The target is a PadR family transcriptional regulator from an Acidobacteriota bacterium.

Target sequence: MRTRAFLNSELLPGTLEMLILKTLNRGPAHGYAIARHLERTSKEVLRIGESSLYPALQRLLLNGFVRAEWGESELKRRVRIYRISPLGRKHLEQQAESFARLIDAIALVMEES

Starting binder sequence: MSAIERRARRVIRIIRLLRRHGLHELATTLYTLFLLDYEEEAAEEGGEESEEIEEEIAEAFAQ

Modelled complex:
Amino acid sequence: MRTRAFLNSELLPGTLEMLILKTLNRGPAHGYAIARHLERTSKEVLRIGESSLYPALQRLLLNGFVRAEWGESELKRRVRIYRISPLGRKHLEQQAESFARLIDAIALVMEES
Amino acid sequence: MSAIERRARRVIRIIRLLRRHGLHELATTLYTLFLLDYEEEAAEEGGEESEEIEEEIAEAFAQ
């Protein structure tokens, strides 16, 4: 069984958006940097490809949770720099709290063993 | 034991529980969120991270 291909498909719908917001809460970043940070921090458990990353960023933009503006990469190329908005910070807090409640509820039910 | 260490041990227990019952997507999410928080807190406090705890979390998640 190939660990890397298996790991990218294990995120619940919407949790990638929460992880992106968490990353941007640390500061603005372009898309590759967001994906690389998640991969590095997760000890390479996550592999985040363009097919997952950019649709999630588009949804975050559409909902007003992030802003994007043109900037420069280290190679002096124009790239989109994303940053979390105040609405996005509130959304991140709500999503993290909802996730924690879900985890606590599941643990209570499952700890009967 | 520090607050972060206490939280890490709880996370390890829950990750093992989730994976034992086939809830891999939740385990992956919990794992990633904890490590994002752990990296941030370790950097802010300047303290040394416990390699034992990081390895135990990774073992609980990896197969």

All structures here are modeled, and every effect on binding is a prediction drawn from them, not a measurement.

The first mutant carries E54->Y in the binder's third helix, where the glutamate forms a salt bridge with target K43. Predicted affinity decreases. The tyrosine lies against K43 without pairing with its charge, and binder E25 loses touch with target L11, so the bulky ring may disturb how the binder sits. The starting design remains the running best.

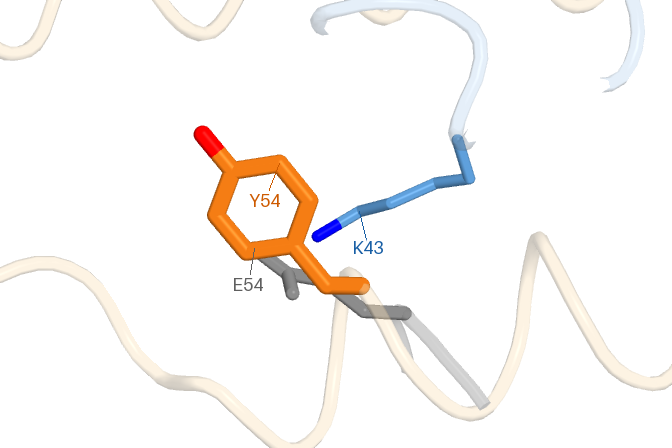
E54->Y beside target K43, with the old side chain in gray, the new one in orange and target residues in blue. Dashes in these pictures mark polar contacts in a single prediction; the text counts only contacts that most of the models share.

E54->D shortens the same partner of target K43 while keeping its charge. The score is essentially unchanged, and E54 stays. The aspartate makes no lasting contact with the target, which suggests that the salt bridge is worth little.

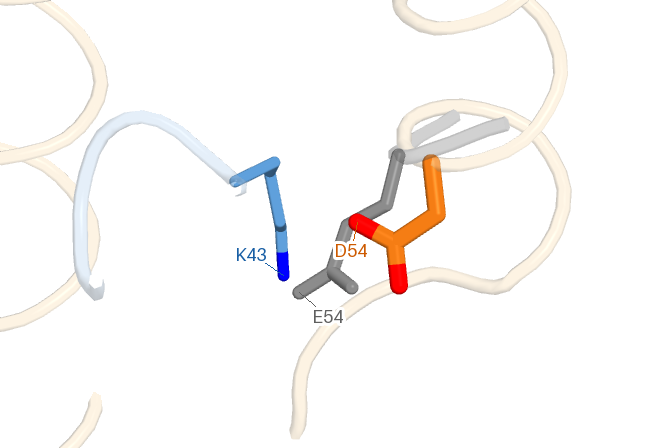
E54->D with target K43.

The next mutant combines H21->Y, L36->T and Q63->V. Binder H21 rests on target M110, L36 in the second helix lies against K22, L38 and T41, and terminal Q63 has no steady partner. The mutant is far inferior by the score and is dropped. No reliable binding pose emerges. A short threonine might leave the space around L36 unfilled, but the three edits cannot be separated.

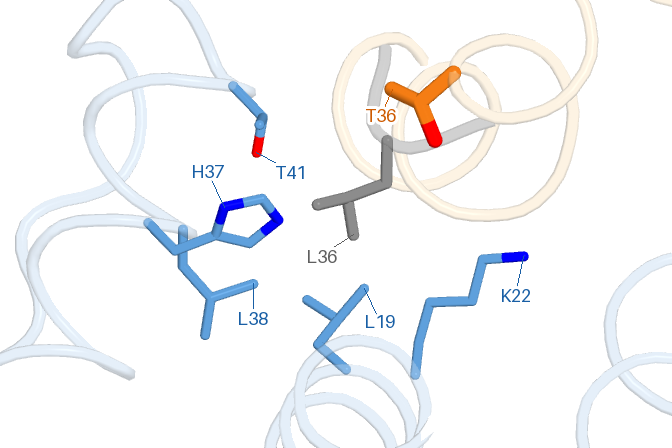
L36->T with target L19, K22, H37, L38 and T41.

I14->V, H21->F and T29->Q come together. In the binder's first helix, I14 touches target I103 and A107 and H21 touches M110; in the second, T29 meets T15 and F99. Predicted affinity decreases sharply, and the edits are discarded. The model cannot place this binder with confidence, so there are no new contacts to explain the loss.

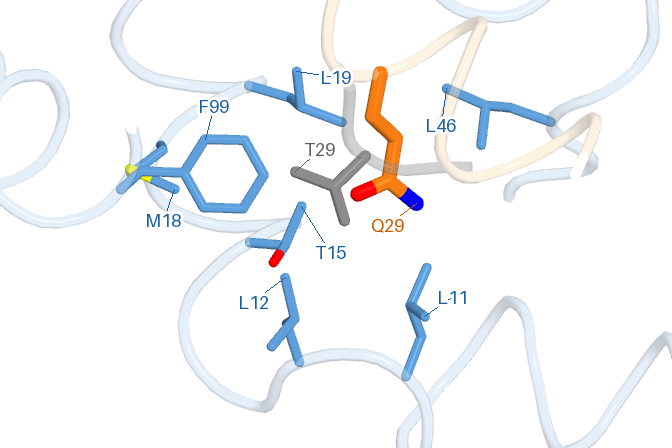
T29->Q with target residues including L12, T15 and F99.

L26->Y alters a residue early in the binder's second helix that sits against target L12 and I103. This edit is expected to help, and the mutant becomes the running best. The tyrosine keeps those neighbors and also reaches L102 and I106, while binder T28 gains contact with target E10. The ring probably covers more of this nonpolar patch than leucine can.

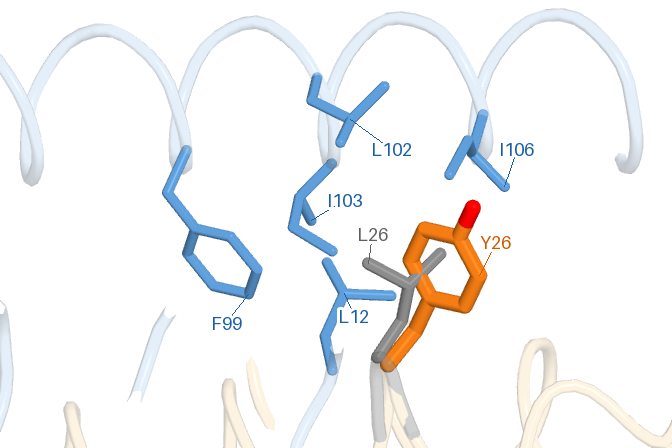
L26->Y with target L12, F99, L102, I103 and I106.

With Y26 in place, the next mutant adds R13->Y, L36->Y and F61->Y. Binder R13 forms a salt bridge with target E111, L36 contacts K22, L38 and T41, and F61 touches F6 and V45. By the score the combination is far inferior, and it is not kept. Y13 hydrogen-bonds to E111, Y36 adds hydrogen bonds to T23 and H37, and Y61 retains only V45. Elsewhere, binder E25 stops packing against target L12, and Y31 loses its hold on target S42, including a hydrogen bond to the backbone. The new polar contacts may come at the cost of the overall fit, though no single edit can be blamed.

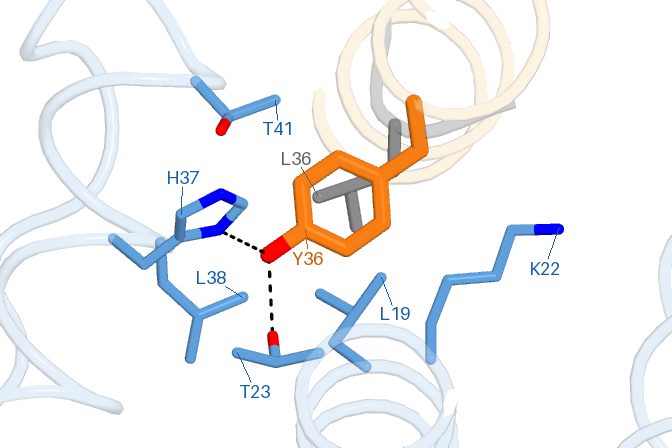
L36->Y with target residues including K22, T23, H37 and T41.

E39->R reverses the charge of a binder residue that hydrogen-bonds to target T41. Predicted affinity holds roughly steady, so E39 is retained. The arginine leans on T41 and brings its positive charge near K43. Either these changes offset one another or the position contributes little.

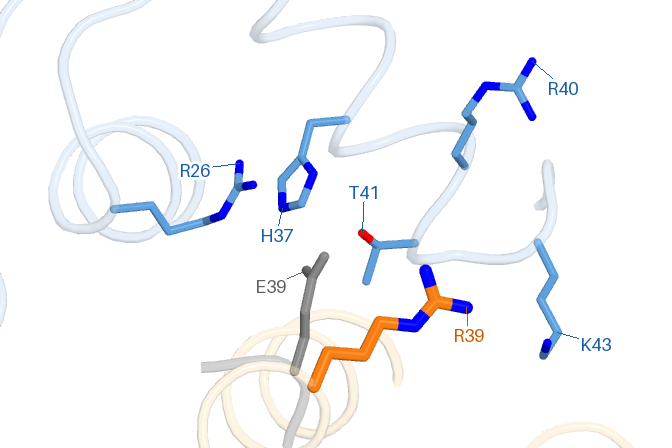
E39->R with target residues including R40, T41 and K43.

Another mutant joins R13->H, E25->F and L30->I. Binder R13 pairs with target E111, and L30 touches F99. E25 runs along the target loop at E10, L11 and L12, with a backbone-to-backbone hydrogen bond to L12. Together the edits are expected to hurt badly, and none is carried forward. The predicted pose is too uncertain to show which is responsible.

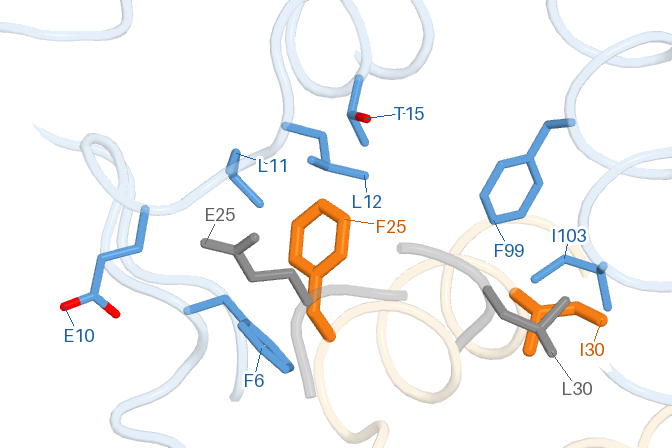
E25->F and L30->I with target residues including E10, L11, L12 and F99.

E25->Q removes a binder charge that lies close to the like charge of target E10, on that same loop. The mutant scores about level with the running best, which stands. Glutamine preserves the packing on E10, L11 and L12 and the backbone hydrogen bond. The apparent repulsion therefore seems to cost little.

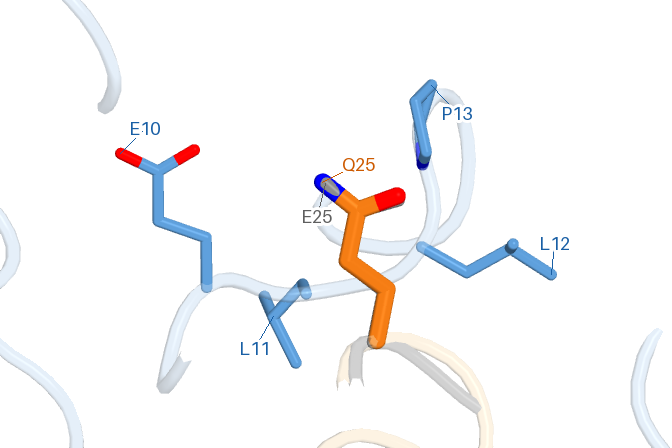
E25->Q with target E10, L11, L12 and P13.

L35->F enlarges a residue of the binder's second helix that rests on target T41. The result is inferior by the score and is set aside. The phenylalanine only grazes T41, and although binder L33 gains contact with target M18, Y31 loses its hydrogen bond to the S42 backbone. A rigid ring probably fits here less well than leucine.

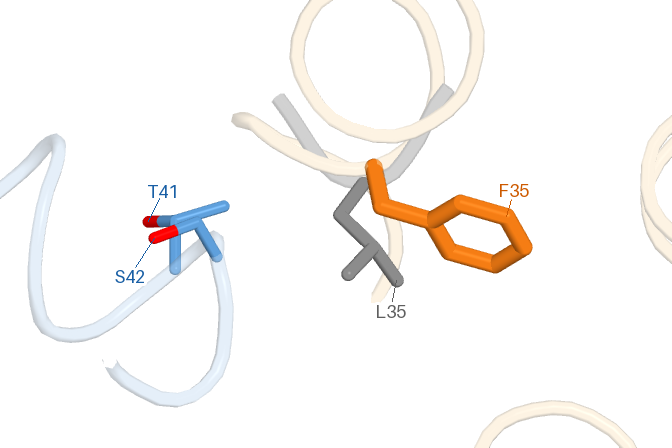
L35->F with target T41 and S42.

L35->Y replaces the same leucine against target T41 with a hydroxyl-bearing ring. Predicted affinity decreases steeply, and L35 stays. The tyrosine contacts T41 and hydrogen-bonds to K43, but binder Y31 loses both its S42 hydrogen bond and its contact with V45, and binder E39 no longer bonds to T41. Both aromatic replacements thus appear to unsettle their neighbors.

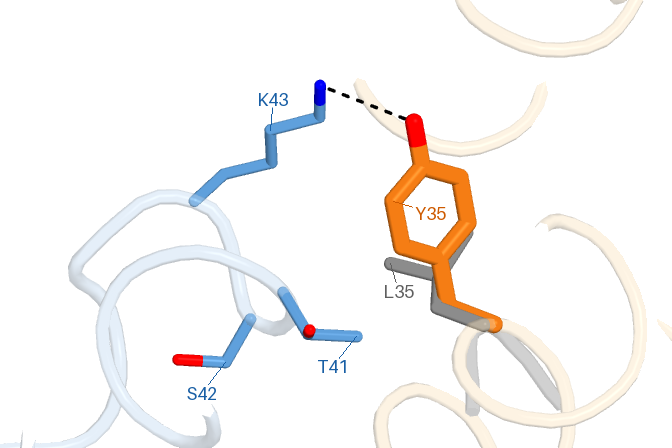
L35->Y with target T41, S42 and K43.

L33->F changes a second-helix binder residue that contacts target L19 and F99. The edit is expected to hurt and is not adopted. The phenylalanine keeps L19 and reaches M18, K22 and A96, but gives up F99. Contact with F99 may matter more than touching a wider surface.

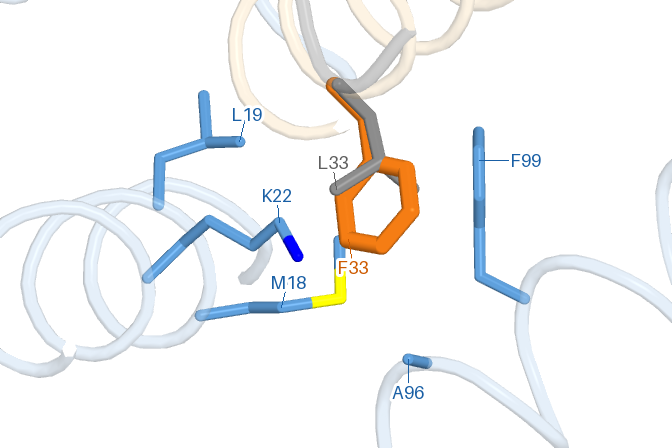
L33->F with target M18, L19, K22, A96 and F99.

T29->Y, L36->R and A62->T are made together. Binder T29 hydrogen-bonds to the backbone of target L12 and lies against T15 and F99, L36 contacts K22, L38 and T41, and A62 just brushes T3. The mutant is far inferior by the score, leaving the running best as it is. No dependable pose is found. Crowding at position 29 and a positive charge beside target K22 are both plausible causes, but neither is tested alone.

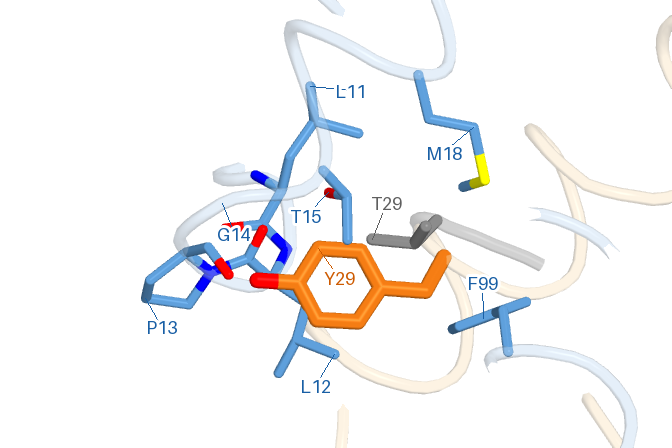
T29->Y, overlaid on the earlier design's pose, with target residues including L12, T15 and F99.

D37->L puts a nonpolar side chain where the binder's second helix forms a salt bridge with target K22. Predicted affinity decreases, so the aspartate remains. Leucine still touches the lysine but cannot balance its charge. This ion pair seems to matter more than the one at target K43.

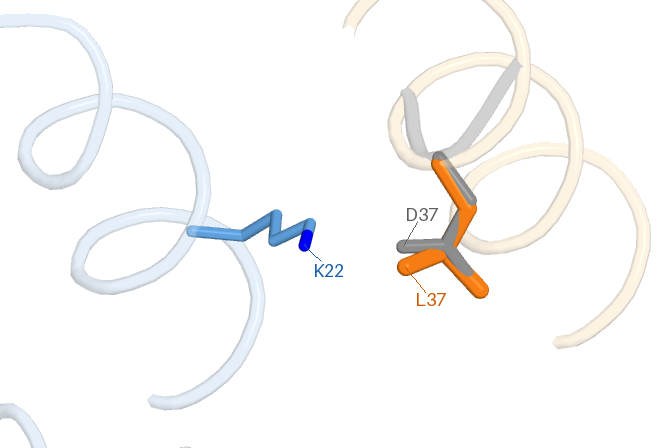
D37->L with target K22.

The next mutant makes three edits in the binder's third helix: E54->I, I57->L and A58->Y. E54 pairs with target K43, while I57 and A58 have no stable target contact. It is superior by the score and becomes the running best, with all three edits carried forward. I54 lies against K43, Y58 covers K43 and V45, and L57 still has no steady partner. Binder T28 gains target L11, while R13 loses its salt bridge with target E111. Added packing on V45 and the hydrocarbon stem of K43 may explain the gain, but the credit belongs to the set.

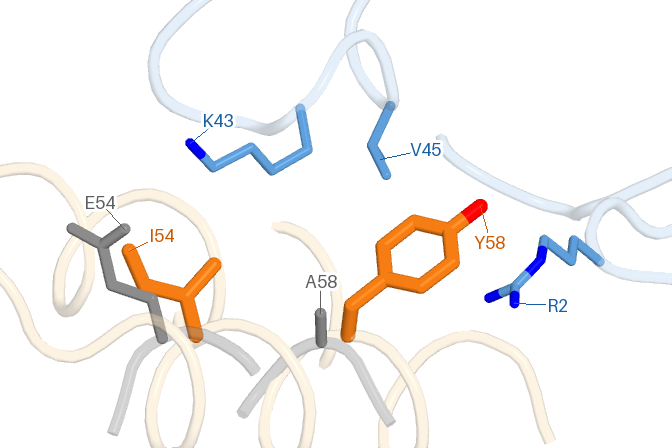
E54->I and A58->Y with target R2, K43 and V45.

E25->M, L36->Q and A62->S are then applied to this design. Binder E25 follows target E10, L11 and L12, L36 contacts L19, K22, L38 and T41, and A62 skims R4. These edits are expected to hurt severely and are discarded. M25 keeps the loop packing but not the backbone hydrogen bond to L12, Q36 touches only K22, and S62 has no lasting contact. Binder Y31 also loses its bond to target S42, and L35 leaves T41. A polar glutamine may suit the leucine's site poorly, although its effect is not isolated.

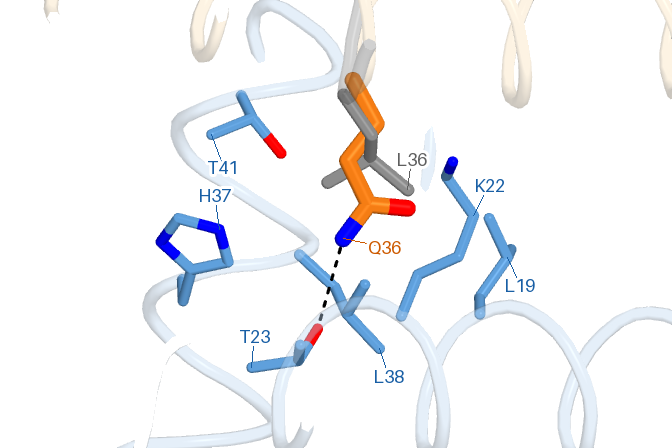
L36->Q with target residues including L19, K22, L38 and T41.

The best design overall carries L26->Y, E54->I, I57->L and A58->Y. It is far superior to the start by the score, and its interface is predicted with confidence.

Final binder sequence: MSAIERRARRVIRIIRLLRRHGLHEYATTLYTLFLLDYEEEAAEEGGEESEEIIEELYEAFAQ

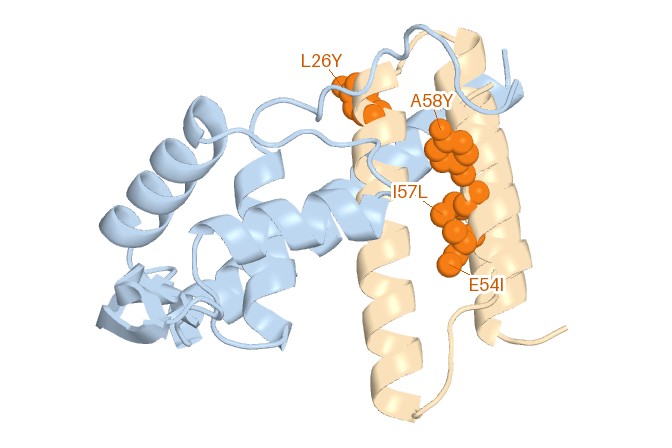
The final complex, with the target in pale blue, the binder in pale orange and side chains that differ from the start as orange spheres.

For this target, the predictions favor a largely nonpolar interface centered on the binder's second helix. An aromatic Y26 suits the patch of target L12, L102, I103 and I106, while leucine is preferred to the rings tried at binder position 33, against L19 and F99, and at 35, against T41. An acidic D37 is favored opposite target K22. Small T29 and nonpolar L36 look worth keeping, though their replacements all come with other edits. On the flanks, binder I14, L17 and H21 cover the target helix from I103 to M110, and I54 and Y58, introduced with L57, supply packing around target K43 and V45.

Charge appears less important at binder positions 25, 39 and 54. The predictions argue against a tyrosine at 54, against bulk that trades established contacts for new ones, and against edits that break the hydrogen bond from binder Y31 to the backbone of target S42, a loss that recurs among mutants of lower predicted affinity.